# Side-chain changes in a minibinder for a flavin reductase-like protein

The starting design is a 66-residue minibinder that rests two helices and its C-terminal tail against a bacterial flavin reductase-like domain-containing protein. All structures and outcomes here are computed predictions, not experimental measurements.

Target sequence: MFIKIDPKTLDGNVFSMIDNQWMLVTAGTKDRCNTMTASWGGLGIIWNKPAATCYLRPQRYTREFVEREEYFTLAFFGEEHRKALAFCGSKSGRDVDKVAECAFTVAAADCGAPYFEEAELVLICKKLYTGEIDPAGFHDEALREKNYPGRDYHKLYIGEIVEVLKRQ

Starting design: SRIKRRIQELIDNPKSSDEARAALRAALQMPDMEAFVALFQIMGDNFEVYEDAIIEFVEAGDIDFY

A model of the two together, with the target as the first chain:
Amino acid sequence: MFIKIDPKTLDGNVFSMIDNQWMLVTAGTKDRCNTMTASWGGLGIIWNKPAATCYLRPQRYTREFVEREEYFTLAFFGEEHRKALAFCGSKSGRDVDKVAECAFTVAAADCGAPYFEEAELVLICKKLYTGEIDPAGFHDEALREKNYPGRDYHKLYIGEIVEVLKRQ
Amino acid sequence: SRIKRRIQELIDNPKSSDEARAALRAALQMPDMEAFVALFQIMGDNFEVYEDAIIEFVEAGDIDFY
Repeated sequence: MFIKIDPKTLDGNVFSMIDNQWMLVTAGTKDRCNTMTASWGGLGIIWNKPAATCYLRPQRYTREFVEREEYFTLAFFGEEHRKALAFCGSKSGRDVDKVAECAFTVAAADCGAPYFEEAELVLICKKLYTGEIDPAGFHDEALREKNYPGRDYHKLYIGEIVEVLKRQ
Repeated sequence: SRIKRRIQELIDNPKSSDEARAALRAALQMPDMEAFVALFQIMGDNFEVYEDAIIEFVEAGDIDFY
């Protein structure tokens, strides 16, 4: 059962949440959404708003959904869903119906943004800014070479966290 | 390299199919960044065999979600 909480009351280690728990990045509608697993991201404050940043390579199917939609969601799961997250991160939604394969139940937030009922925590994000990792911005050329040999620099999306759903 | 060691682990895995093992051997001959992309794709294409390896390799920091 989800309750709505104030984004500024979120507690926990952001690094553990993103890097260790991982998150699903989802966009679309209740009837047609796409999702992928991410272990890179950020939570913080910008423009006096609680905000989240997600990073999507240009070839990712989910990026097409995040690009055109007003909202995206970030969802965090318990350990029982570890393999489902590995699956969502290693397969493309172009090729398989990940939601069906994982047996996830799709729901919609008040704004219409899609999320999964099996999540423990969901951040409903209203997209504020679209950017891209600019290769001219690297101060360490080895990072660019290591992470972008195919020159597929991540798009970045900053969204205001307008609603947080927490499982009790 | 850490990527090449992980590729070799899957080559040596008795559950790897002959097809997957051949693709892994080809990936072993690539530069590290290309080998990483190939490894990740091979594991995803054979998820039922490699799901625990994907989790382990990501948790160890040897690969990330692509």

On the binder's third helix, M33 meets target K146 and P149, while F40 and G44 lie along target G89 to K91. The fourth helix sets F47, I55 and V58 across target F87, A86 and W22, and its E51 and E59 form salt bridges with target K83 and R82. In the tail, D64 touches target W40, F65 nestles among target W22, T37, A86 and G89, and Y66 lies against target R57.

Each mutant is compared with its parent, the highest-ranked design up to that point.

## E51A and Y66N

What happens with alanine in the fourth helix and asparagine ending the tail?

Result: The prediction is essentially level, so the parent stays. A51 gives up the salt bridge to target K83, while N66 hydrogen-bonds to target S39 and W40 in a shifted pose. Gains and losses may cancel.

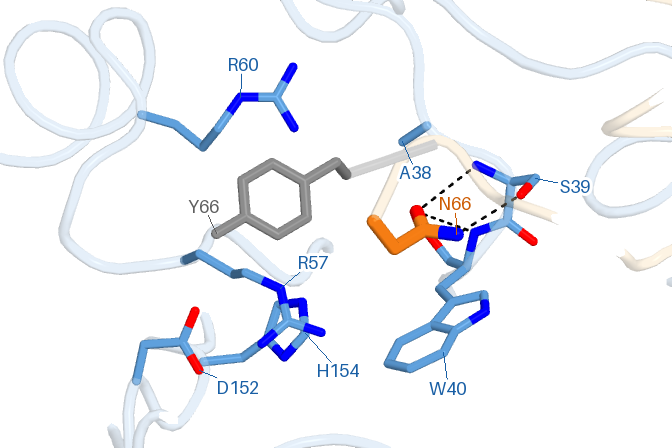
Y66N near target S39, W40 and R57, with the old side chain gray, the new one orange and target residues blue. The close-ups each come from a single predicted structure, whose polar contacts are dashed; the discussion ignores those that don't recur across predictions.

## D45W and F47W

How do two tryptophans fare where the third and fourth helices meet?

Result: The mutant scores below the parent. D45 only grazes target K91, but F47 rests on target A86 and F87. The mutant cannot be placed reliably, so crowding by the larger rings is only a guess.

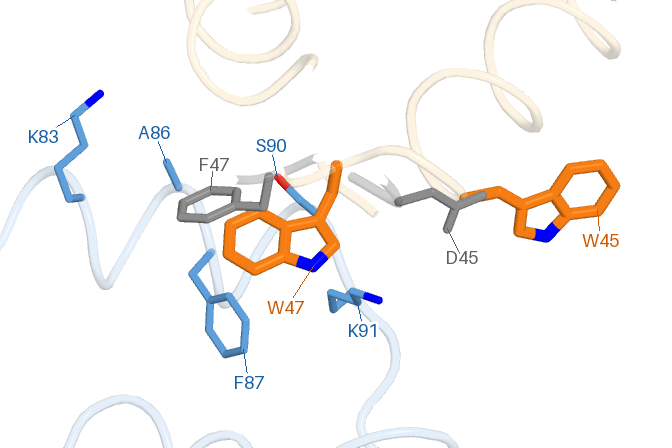
D45W and F47W beside target A86, F87 and K91.

## G44A and Y66N

What if the terminal asparagine comes with alanine in the third helix?

Result: The predicted effect is strongly positive, and this mutant becomes the parent. A44 keeps its backbone hydrogen bond to target K91 and adds packing on target S90; alanine also favors a helix more than glycine does. N66 trades tyrosine's packing on target R57 for hydrogen bonds to target S39 and W40. The contrast with the first mutant suggests that A44, retaining E51, or both matter.

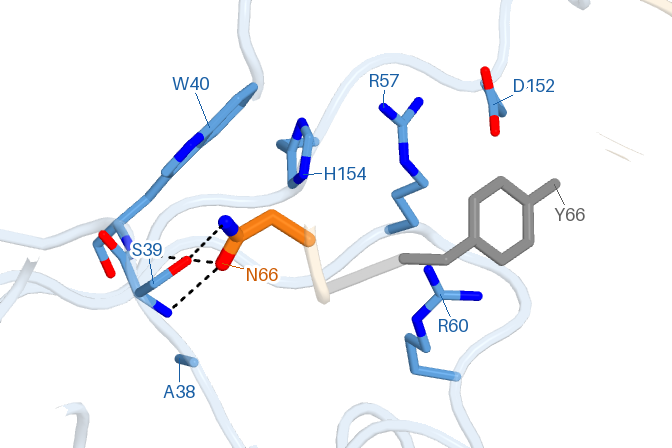
Y66N among target S39, W40, R57 and R60.

## A44S and F47V

What do serine at 44 and valine at 47 do?

Result: This pair comes out behind in the prediction. S44 adds a hydrogen bond to the backbone of target S90, but V47 loses the ring's contacts with target A86 and S90. The lost packing may outweigh the new bond.

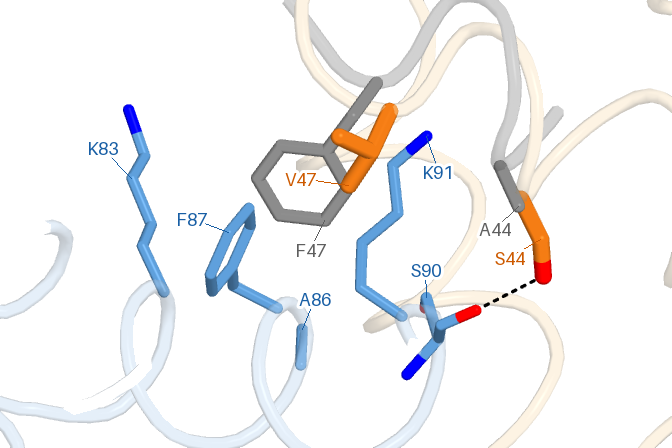
A44S and F47V near target A86, F87 and S90.

## E51I and I54Y

How does the fourth helix respond to isoleucine at 51 and tyrosine at 54?

Result: The predicted effect is negative. Y54 presses on target A86 and S90, which I54 only brushes, but I51 cannot pair with the charge of target K83. Losing that salt bridge is a plausible cost.

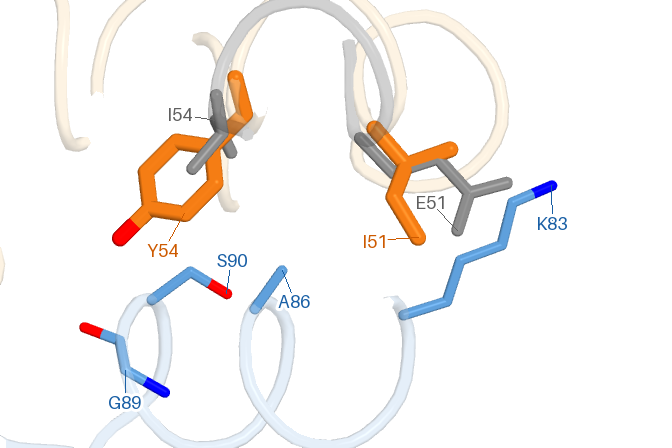
E51I and I54Y beside target K83, A86 and S90.

## F40R and D64I

What follows from arginine in the third helix and isoleucine in the tail?

Result: The mutant scores above the parent and replaces it. I64 lies against target W40, a ring that D64 hardly reaches and that should suit a nonpolar neighbor. R40 exchanges packing on target S90 for a hydrogen bond to the backbone of target G89, though it nears the like charge of target R60. Either change could be responsible.

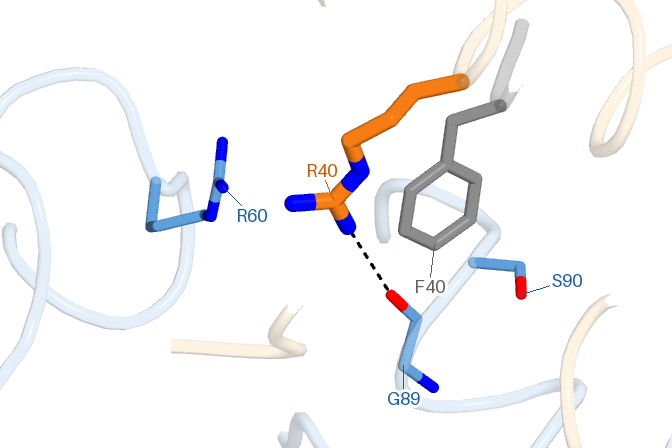
F40R with target R60, G89 and S90.

## M33N and F65H

How do the more polar asparagine at 33 and histidine at 65 compare?

Result: They come out far behind in the prediction. H65 keeps target W22 and T37 but loses target A86 and G89, and N33 loses target G150. The smaller, more polar ring may fill phenylalanine's site poorly.

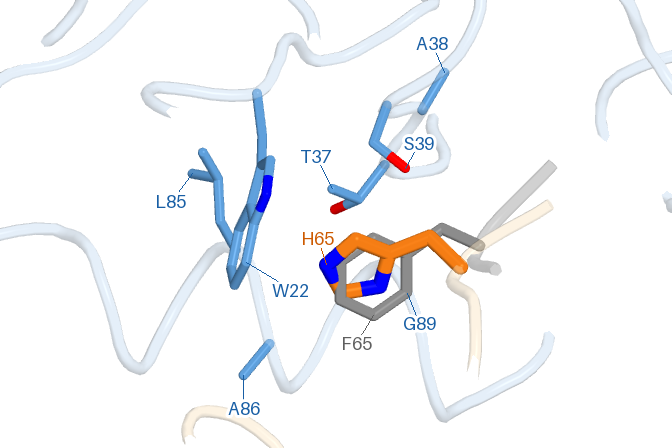
F65H among target W22, T37, A86 and G89.

## R40V and I55R

What if position 40 takes valine and position 55 takes arginine?

Result: The predicted effect is strongly negative, and no dependable pose emerges. Valine has no side-chain donor to bond with target G89. Arginine replaces the isoleucine covering target W22 and A86, and might be repelled by nearby target R82 and K83.

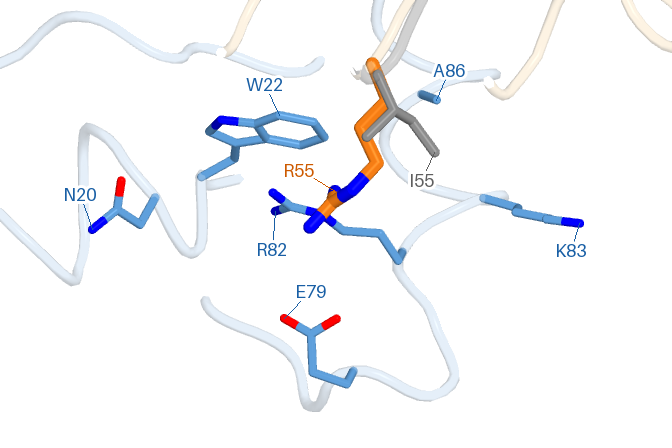
I55R, laid onto the parent's pose, near target W22, R82, K83 and A86.

## V58N and F65W

What comes of asparagine at 58 and a larger ring at 65?

Result: This mutant scores far below the parent. V58 and F65 both lean on target W22, so added polarity and bulk could disturb one shared patch, though the mutant's placement is too uncertain to tell.

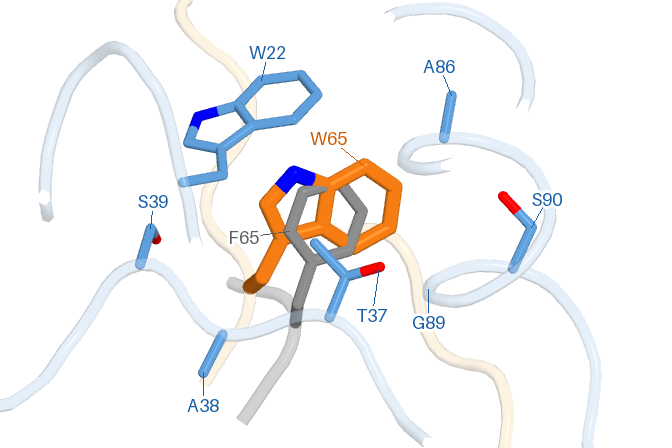
F65W beside target W22, T37 and G89.

## M33G and F36Y

How does the third helix fare with glycine at 33 and tyrosine at 36?

Result: The mutant comes out ahead in the prediction and is the new parent. G33 gives up most of methionine's contact with target P149 and G150, and neither ring at 36 touches the target consistently. The contacts do not explain the gain.

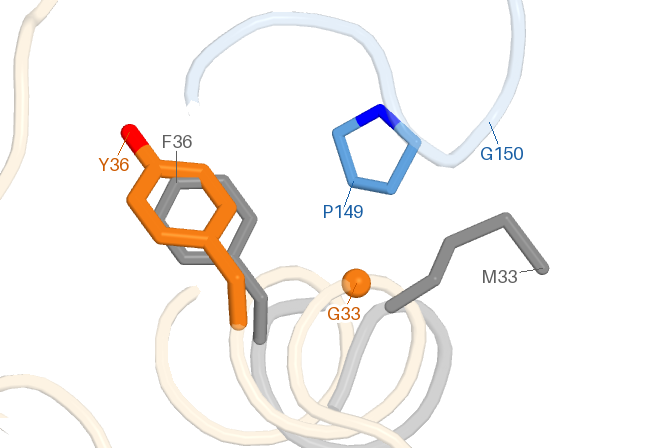
M33G and F36Y with target P149 and G150.

## I54T and N66L

What happens with threonine at 54 and leucine ending the chain?

Result: The prediction puts this pair far behind. Position 54 stays on the fringe, while L66 still touches target W40 but loses asparagine's hydrogen bonds to the target backbone at S39, W40 and Y55. That polar network probably anchors the tail.

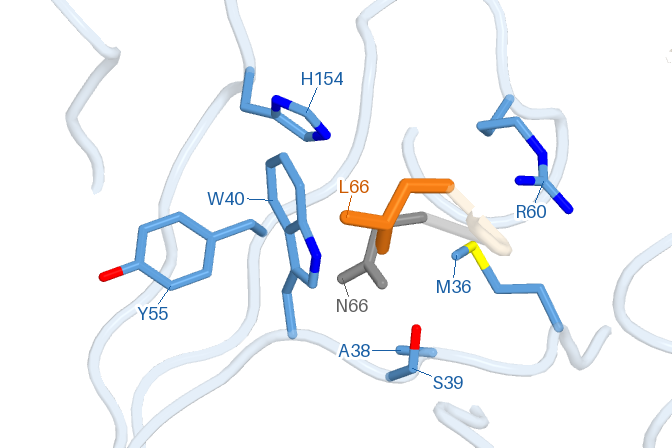
N66L among target S39, W40, Y55 and H154.

## V58M and I64D

What if methionine enters at 58 and aspartate returns at 64?

Result: The predicted effect is negative. M58 still meets target W22, but binder I55 no longer does, and D64 only skims target W40. Poorer packing on either tryptophan could account for it.

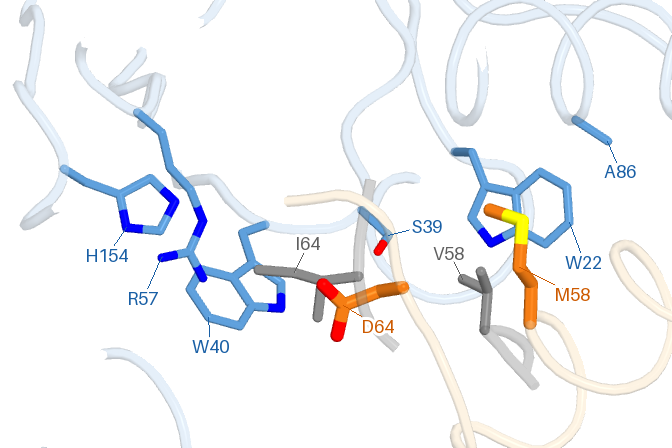
V58M and I64D near target W22, S39 and W40.

## E51V and F65N

Where do valine at 51 and asparagine at 65 leave the design?

Result: It scores below the parent. V51 loses the salt bridge to target K83, and N65 retains none of the ring's packing on target W22, T37, A86 and G89. Both losses may contribute.

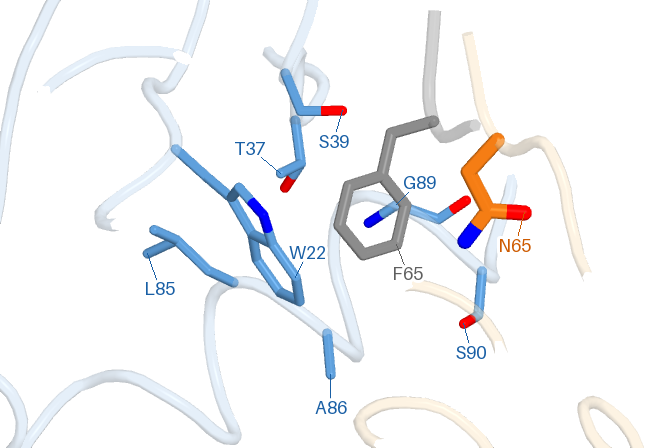
F65N with target W22, T37, A86 and G89.

## F47K and F65V

What if two phenylalanines become lysine and valine?

Result: The predicted effect is large and negative, with no trustworthy placement on the target. In the parent, F47 covers target A86, F87 and S90, and F65 covers the adjoining patch by target W22. Neither replacement offers a similarly broad, flat surface.

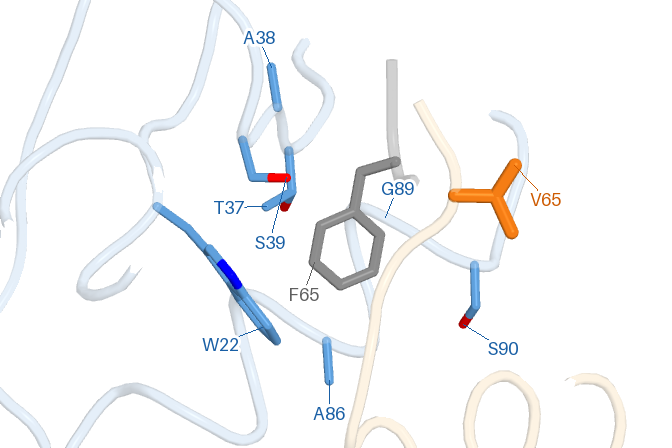
F65V near target W22, T37 and A86.

## E51R and I55G

How do a charge reversal at 51 and glycine at 55 play out?

Result: The mutant falls far behind in the prediction, and its pose is unresolved. R51 would face the positive target K83, while G55 removes the side chain resting on target W22 and A86 and may loosen the helix.

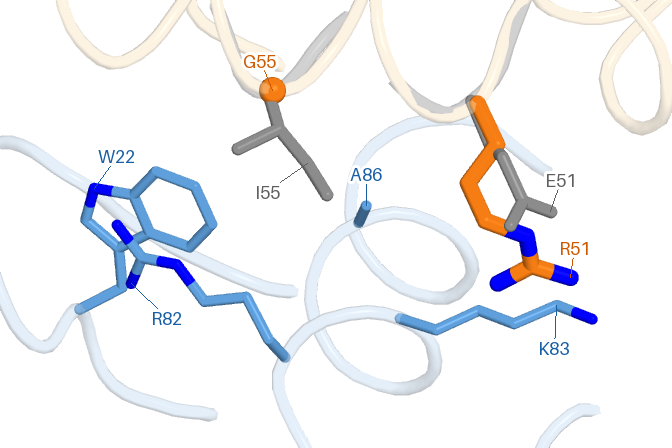
E51R and I55G, laid onto the parent's pose, beside target W22, K83 and A86.

## A44T and F47V

What does valine at 47 do alongside threonine at 44?

Result: Together they score far below the parent. T44 keeps alanine's contacts, but V47 leaves target A86, F87 and S90 and touches only target K91. As with the earlier V47 mutant, the missing ring is a likely cost, and two beta-branched residues may also strain the helices.

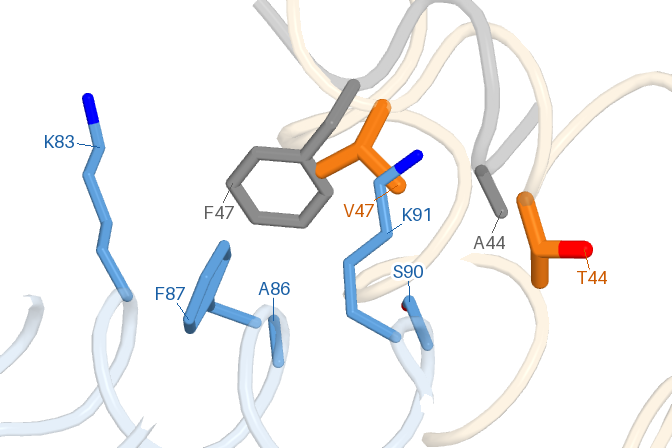
A44T and F47V near target F87, S90 and K91.

## I64W and F65H

How does the tail do with tryptophan followed by histidine?

Result: It comes out behind in the prediction. W64 keeps target W40 and reaches target K146, while H65 exchanges packing on target A86 and G89 for target A38 and S39. The new contacts apparently do not make up for phenylalanine's.

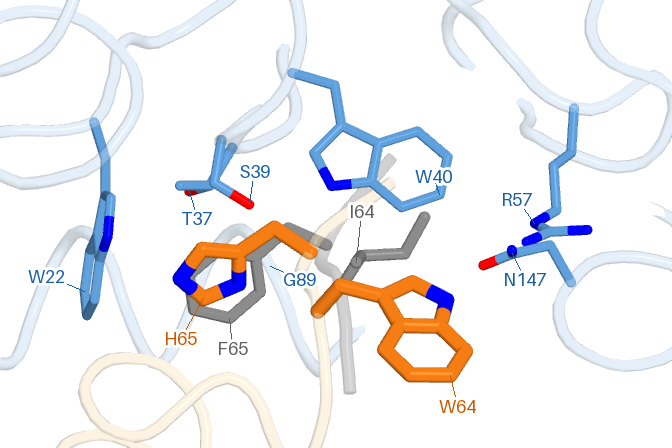
I64W and F65H among target W22, T37, S39 and W40.

## I64M and F65H

And if methionine precedes that histidine?

Result: The predicted effect is strongly negative. M64 stays on target W40, and H65 again lacks target A86. The steeper drop suggests that tryptophan suits position 64 more than methionine does when histidine follows.

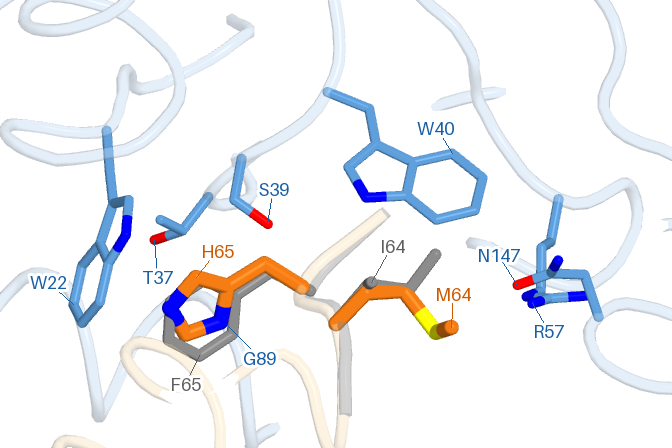
I64M and F65H beside target W22, W40 and G89.

## I64L and F65D

What about leucine and aspartate at the same two positions?

Result: The mutant scores far below the parent and has no reliable pose. Leucine resembles the isoleucine on target W40, so the likelier cause is aspartate, which would put a charge where F65 shelters against target W22 and A86.

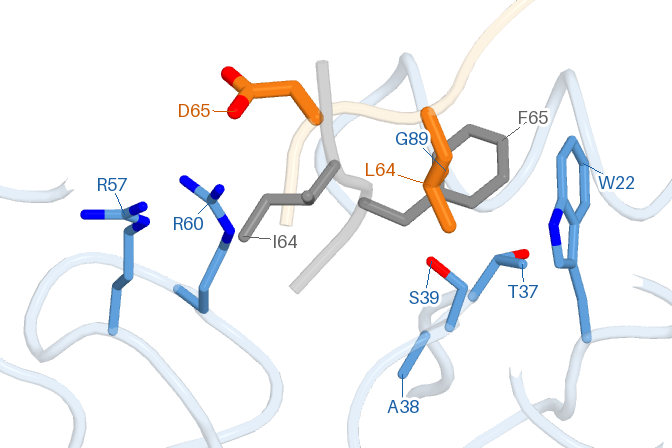
I64L and F65D near target W22, T37 and G89.

## What this target wants from a binder

The best design overall carries M33G, F36Y, F40R, G44A, D64I and Y66N. It scores far above the start, with a confidently predicted interface.

Final design: SRIKRRIQELIDNPKSSDEARAALRAALQMPDGEAYVALRQIMADNFEVYEDAIIEFVEAGDIIFN

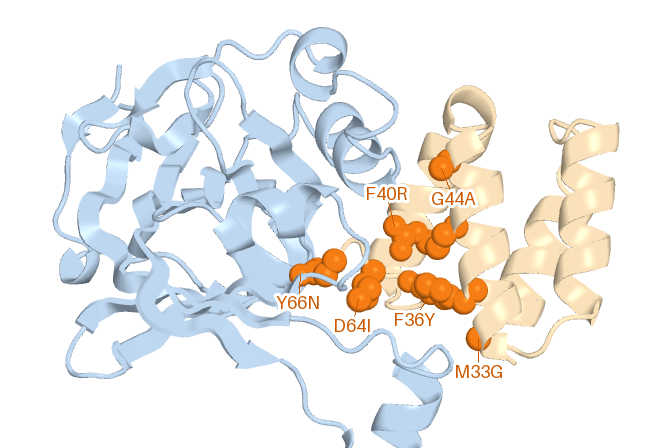
The final complex, with the target pale blue, the binder pale orange and side chains that differ from the start as orange spheres.

The predictions favor a nonpolar core of binder F47, I55, V58 and F65 over target W22, A86 and F87. Every mutant replacing either phenylalanine falls behind, although each also carries a second change.

Around that core, they favor a small alanine at 44 against target S90, a nonpolar isoleucine at 64 on target W40, and asparagine at 66 to hydrogen-bond with the target backbone. Glutamates at 51 and 59 complement target K83 and R82, though 59 is never varied. Binder G33, Y36 and R40 belong to favorable pairs, but their separate worth is unknown.

The predictions argue against smaller, polar or oversized replacements at 47 and 65, arginine or glycine at 55, leucine at 66, and giving up the negative charge at 51.